The starting design is a nanobody whose modelled pose lays CDR3 across a bacterial ribonuclease P protein component, with CDR2 alongside. Each effect on binding described here comes from a calculation, as does each structure; nothing is measured.

Target: MVKRFTLPKCGRLCQTKSFQAVYRSGKSYTNKLLVLYVLPNRSGKRRIGFAAGKRLGPAVVRNRLKRLLREAYRLHQGEILNGVDLVLVARQPLVKAGQAQTTKAFLEICSKAKLMAEKL

Starting nanobody: QVQLQESGGGLVQAGGSLTLSCAVSGLTSIIKANGWFRQAPGKEREFVAAIGRSDGYTYYTDSVKGRFTISRDNAKNTVFLQMNSLKPEDTAVYYCAARDIDDDEGLRYPNLYEYWGQGTQVTVSS

Computed backbone of the complex, before any changes:
Amino acid sequence: MVKRFTLPKCGRLCQTKSFQAVYRSGKSYTNKLLVLYVLPNRSGKRRIGFAAGKRLGPAVVRNRLKRLLREAYRLHQGEILNGVDLVLVARQPLVKAGQAQTTKAFLEICSKAKLMAEKL
Amino acid sequence: QVQLQESGGGLVQAGGSLTLSCAVSGLTSIIKANGWFRQAPGKEREFVAAIGRSDGYTYYTDSVKGRFTISRDNAKNTVFLQMNSLKPEDTAVYYCAARDIDDDEGLRYPNLYEYWGQGTQVTVSS
């Protein structure tokens, strides 16, 4: 049986309880397109979840938004610090955004959250 | 720079009704969602209901579904909580809260609301 939306691979938040912990105890950062929730962890790894709320549209719209978020993360995940659990959430303006805008917004919000990997 | 003021609390017998009001003032254009929370003695503050400003979409905790209704009057910048079929377990201080973020995922968590009222007491006698 294939679990298409449970992510057995390292680096993804796979359980509802993990999402709830990030919302309950994490810190939020916003920009025009995105919300990013950040919760430091003790594992030293990085885990991320992607969310698009029901008020953003029907399932096809929400799945497209999650794909945009996931792709932005996939292409740039090596630039992000470890030791955090993250939830990346689409805002309403993302509905009309493309991949380039999503990726730019992702990198900007990670910088705002001081998650970009250091050079020093 | 956003201020919230609750009113309408009081003492009511079980089965009765109350309407809570929350006047929102200041920089109201930044508000994207409003919520009601409650805190009973000795318990953590818990989510009751929320409403999205632009779309009017509503959310309720399970224990109040069918009994409580959240609404918003955009012209008056006022949020309401209509509470029907009240039970002694509904006794709490009720807080109005507001967020400047429009995502659904944070609506039930008090730490994700930026603006709060002082609260109004609701007491439901048996």

Numbering is sequential along each chain, without an antibody scheme. CDR3 covers the target's helical Y23 and R24 and strand residues V35, Y37 and V89, and its acidic side chains reach target R55 and R91. CDR2 also meets R55. Each candidate mutates the reference, the best nanobody so far.

Problem: D103G/N111D/L112D alters CDR3, where D103 hydrogen-bonds to target Y37, N111 bonds to the backbone of target Y23 and R24, and L112 rests against both tyrosines. What happens?

Solution: The predicted loss is large, and no reliable pose emerges. Stripping one side chain and adding charge beside aromatic rings could both hurt, but their effects are not separated.

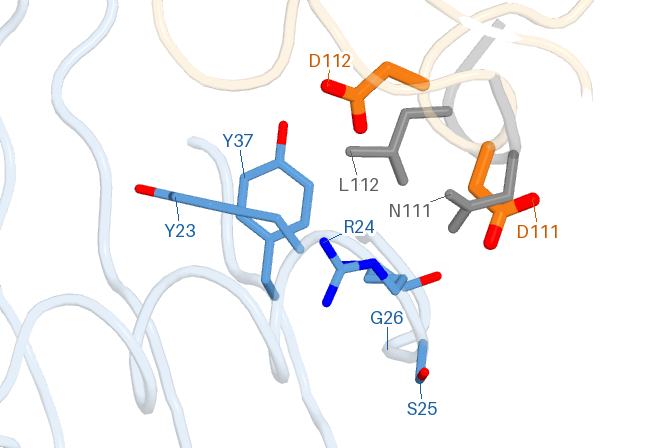
N111D and L112D overlaid on the reference pose near target Y23, R24 and Y37, with old side chains gray, new ones orange and target residues blue. Each close-up shows one of several predicted models, with close polar atoms joined by dashes; the text goes by what most predictions agree on, which may be fewer bonds.

Problem: Binder G52 has no steady partner, Y57 lies against target R55, and D104 touches target G53 and salt-bridges to R55. How does G52F/Y57S/D104E fare?

Solution: Predicted binding is much stronger, making this the reference. F52 now lies against R55, which S57 only grazes, and binder S54 gains a hydrogen bond to it. E104 bonds to the backbone of target K54 and R55. An aromatic face suits arginine's flat, charged tip, and glutamate reaches farther than aspartate, though neither can be credited alone.

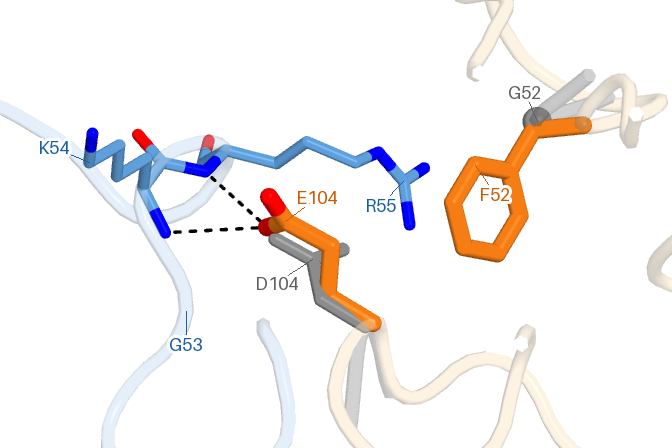
D104E and G52F beside target G53, K54 and R55.

Problem: Binder F52 contacts target R55, D55 salt-bridges to it, and G106 brushes target Y37. What does F52Y/D55T/G106S do?

Solution: The modelled interaction gets weaker. Y52 hydrogen-bonds to R55 and S106 to Y37, but T55 has no steady contact and binder S54 loses its bond to R55. The new bonds may not repay the missing charge pair.

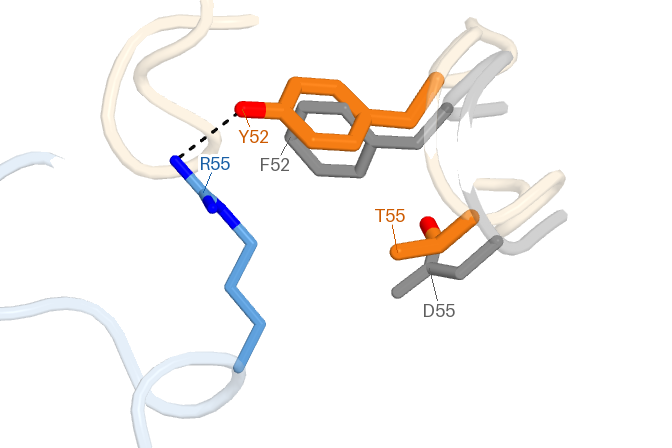
F52Y and D55T beside target R55.

Problem: Binder E105 touches target Y23 and A51 and bonds to the G53 backbone. Y109 lies against target Y23 and R24, while N111 touches R24 and bonds to the G26 backbone. What follows from E105M/Y109W/N111L?

Solution: The set is predicted to be strongly deleterious, with no dependable pose. Methionine and leucine side chains cannot replace those hydrogen bonds, and tryptophan may crowd the helix; any could be responsible.

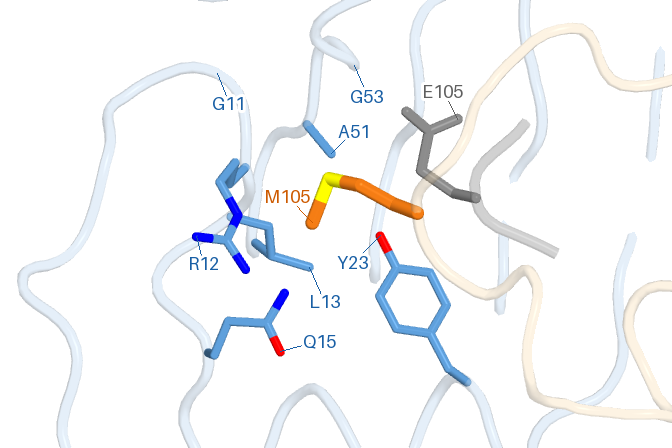
E105M with target residues including Y23, A51 and G53.

Problem: Binder R99 hydrogen-bonds to target Y37. How does R99I affect binding?

Solution: It brings a predicted gain and joins the reference. I99 has no steady target contact, but binder D102 gains a salt bridge to target R55, and D103 a hydrogen bond to target Y23. The benefit seems indirect: removing a positive charge may free the acidic loop to engage a basic surface.

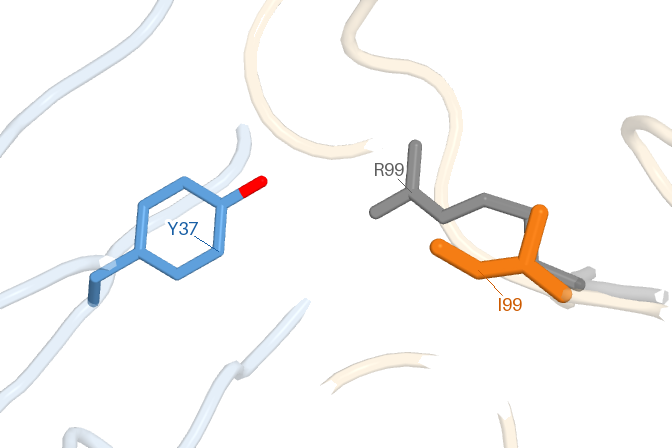
R99I near target Y37.

Problem: Binder D102 forms salt bridges with target R55 and R91. What is the effect of D102Y?

Solution: Predicted binding is far weaker, and the pose is uncertain. A bulky, neutral ring probably cannot replace a carboxylate among arginines.

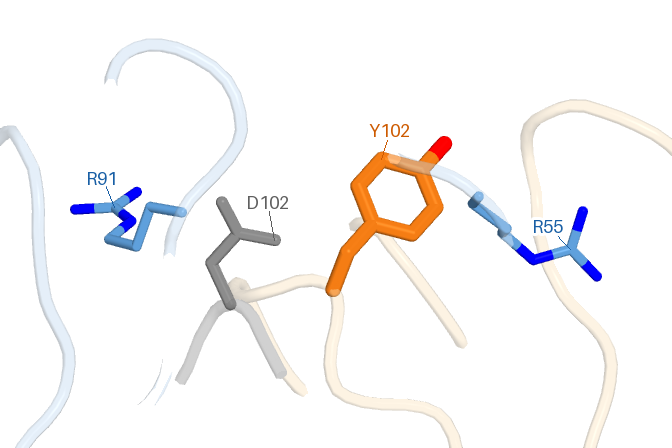
D102Y with target R55 and R91.

Problem: Binder D103 hydrogen-bonds to target Y23 and Y37 and touches V89. How does D103E compare?

Solution: It is predicted to be about neutral, so D103 stays. E103 keeps the Y37 bond and contacts Y23, V35 and V89, but lacks the Y23 bond. Wider packing may offset that bond.

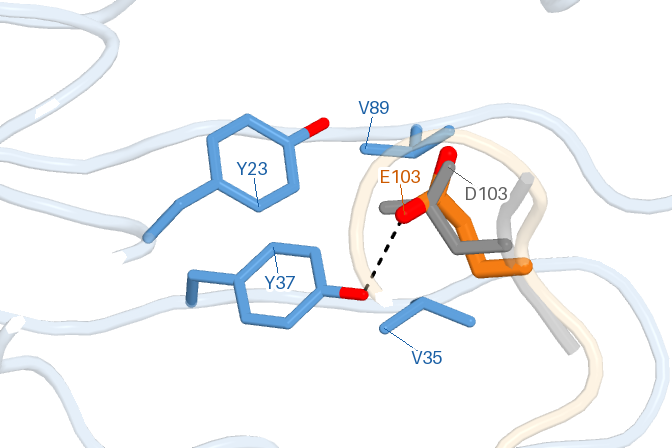
D103E among target Y23, V35, Y37 and V89.

Problem: Binder N111 rests against target R24 and bonds to the backbone of Y23 and R24. What does N111D do alone?

Solution: It is predicted to weaken binding greatly. The nanobody adopts a different pose, with D111 salt-bridging to target R91 and bonding through its backbone to R55. Asparagine can donate hydrogen bonds to backbone carbonyls and aspartate cannot, which probably undoes the original site.

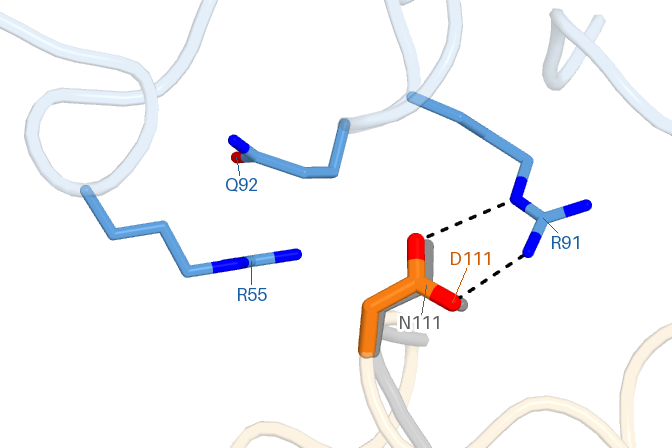
N111D with target R55, R91 and Q92, the reference nanobody overlaid on the candidate's pose.

Problem: With binder N111 holding that same target backbone at Y23 and R24, how does N111Y fare?

Solution: A large predicted loss results, with no trustworthy pose. Tyrosine can donate a bond, but only from the tip of a long ring, so compact geometry likely matters too.

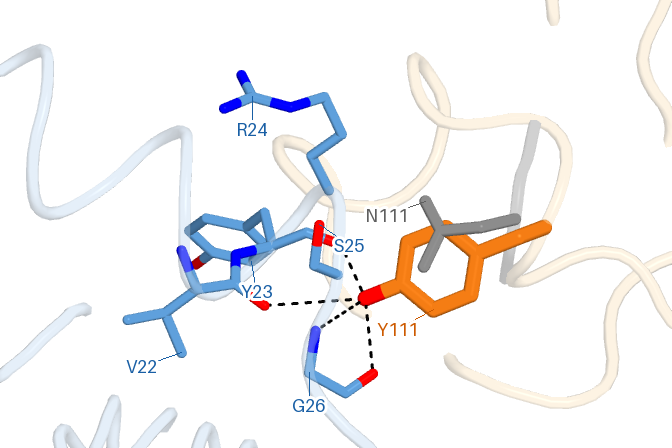
N111Y beside target V22 through G26.

Problem: Binder G106 only skims target Y23 and Y37. What comes of G106A?

Solution: The modelled interaction gets stronger, and A106 is carried forward. It nestles against Y23, while binder I101 gains contact with Y37, although D102 gives up its bridge to target R55. The methyl group plausibly fills a small gap and steadies the loop.

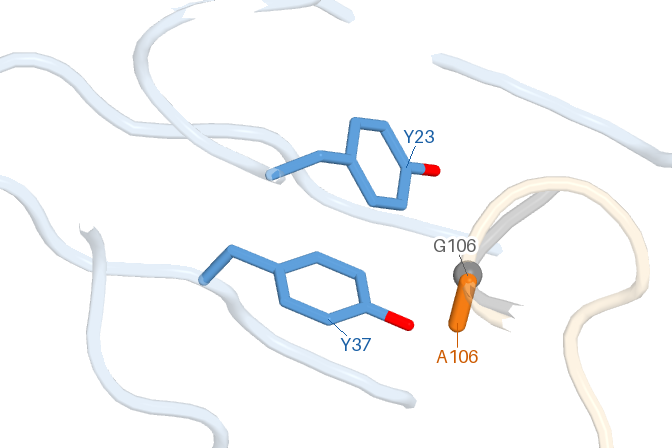
G106A beside target Y23 and Y37.

Problem: Binder Y109 lies against target Y23 and R24. What happens with Y109K?

Solution: Predicted binding is much weaker. The pose shifts, with K109 bonding to the Y23 backbone and touching target Y37. Lysine lacks a flat face, and its charge probably suits R24 poorly.

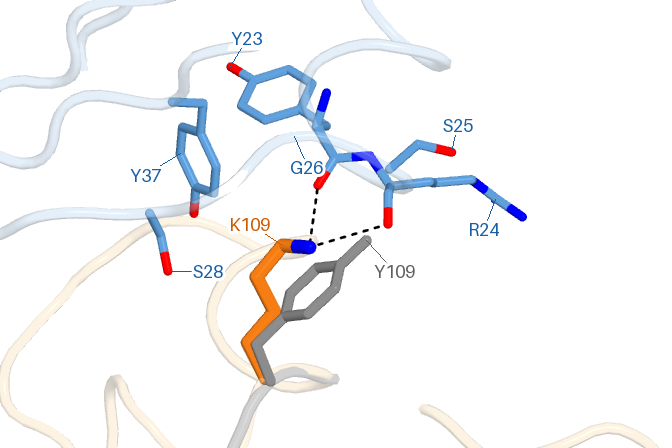
Y109K near target Y23, R24 and Y37, the reference nanobody overlaid on the candidate's pose.

Problem: Binder S54 hydrogen-bonds to target R55. What does S54Q change?

Solution: Predicted binding is essentially unchanged, and S54 stays. Q54 has no steady contact, while binder D102 gains a backbone bond to R55. The serine's bond appears dispensable.

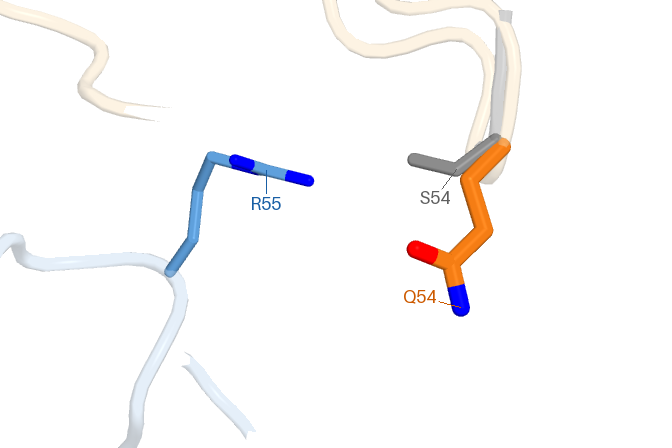
S54Q near target R55.

Problem: Returning to binder Y109 and its contacts with target Y23 and R24, what does Y109L do?

Solution: It is predicted to be highly deleterious, leaving no credible pose. Leucine adds no charge, so this and the lysine result together suggest that the tyrosine ring itself matters.

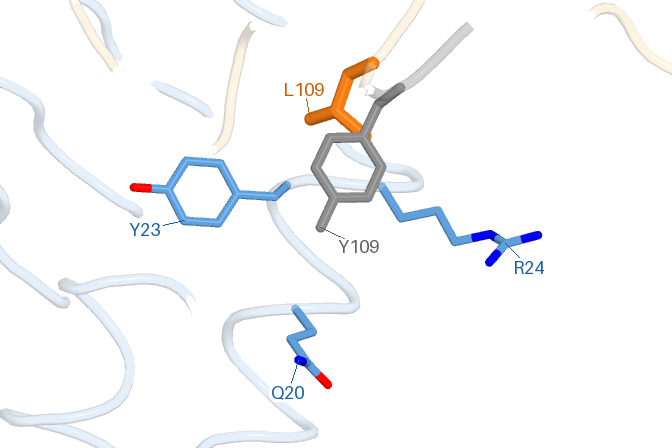
Y109L with target Q20, Y23 and R24.

Problem: Binder S57 grazes target R55, D103 bonds to target Y23 and Y37, and A106 touches Y23. How does S57Q/D103N/A106K fare?

Solution: The modelled interaction gets far weaker, and no pose is well supported. Lysine may overfill alanine's niche and asparagine removes a negative charge, but no mutation is isolated.

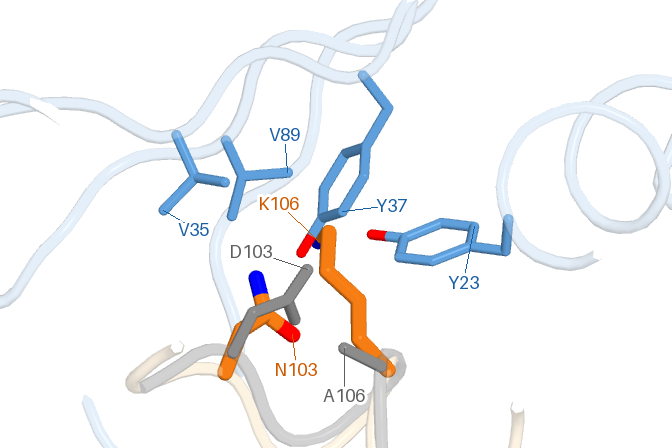
D103N and A106K overlaid on the reference pose near target Y23, V35, Y37 and V89.

Problem: Binder D102 now rests against target R91 and salt-bridges to it. What follows from D102G?

Solution: The predicted loss is large. G102 merely brushes target R55, and the bridge is gone. Since both a larger and a smaller neutral residue lose, the charge probably matters.

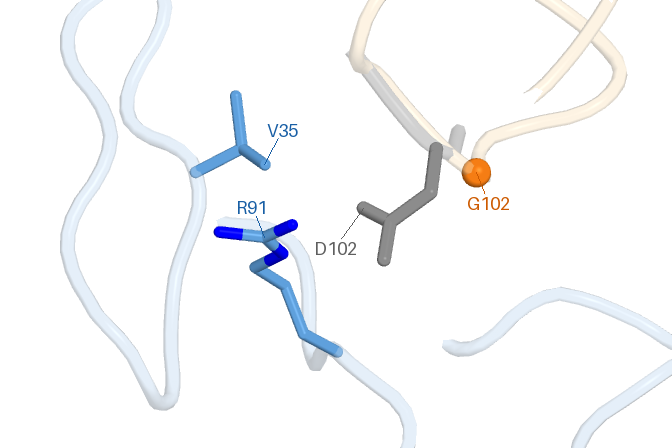
D102G with target V35 and R91.

The best design carries G52F/Y57S/R99I/D104E/G106A. It has a confident modelled interface and far stronger predicted binding than the start.

Final nanobody: QVQLQESGGGLVQAGGSLTLSCAVSGLTSIIKANGWFRQAPGKEREFVAAIFRSDGSTYYTDSVKGRFTISRDNAKNTVFLQMNSLKPEDTAVYYCAAIDIDDEEALRYPNLYEYWGQGTQVTVSS

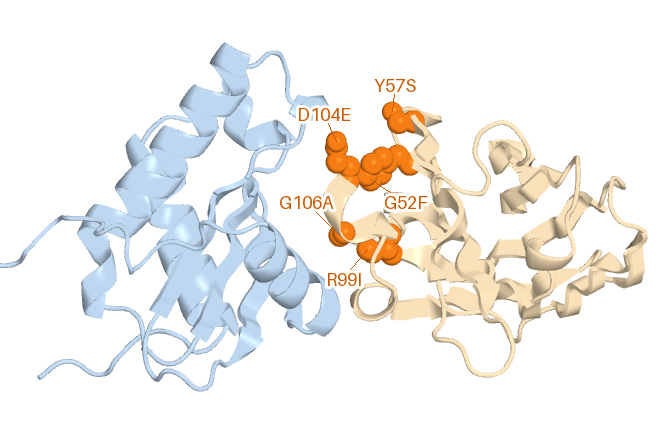
The final complex, target pale blue and nanobody pale orange, with side chains that differ from the start as orange spheres.

The predictions favor a binder that covers the target's Y23, R24 and Y37 while pairing acids with its arginines. At binder positions, that means aspartate at 102 for target R91, aspartate or glutamate at 103 for the tyrosines, alanine at 106 against Y23, tyrosine at 109 over Y23 and R24, and asparagine at 111 for the backbone around R24. Isoleucine is preferred to arginine at 99, and 54 accepts serine or glutamine. Binder F52, D55 and E104 surround target R55, and L112 covers the tyrosines, though these are tested only in combinations. The predictions disfavor removing the charge at 102, the ring at 109 or the small amide at 111.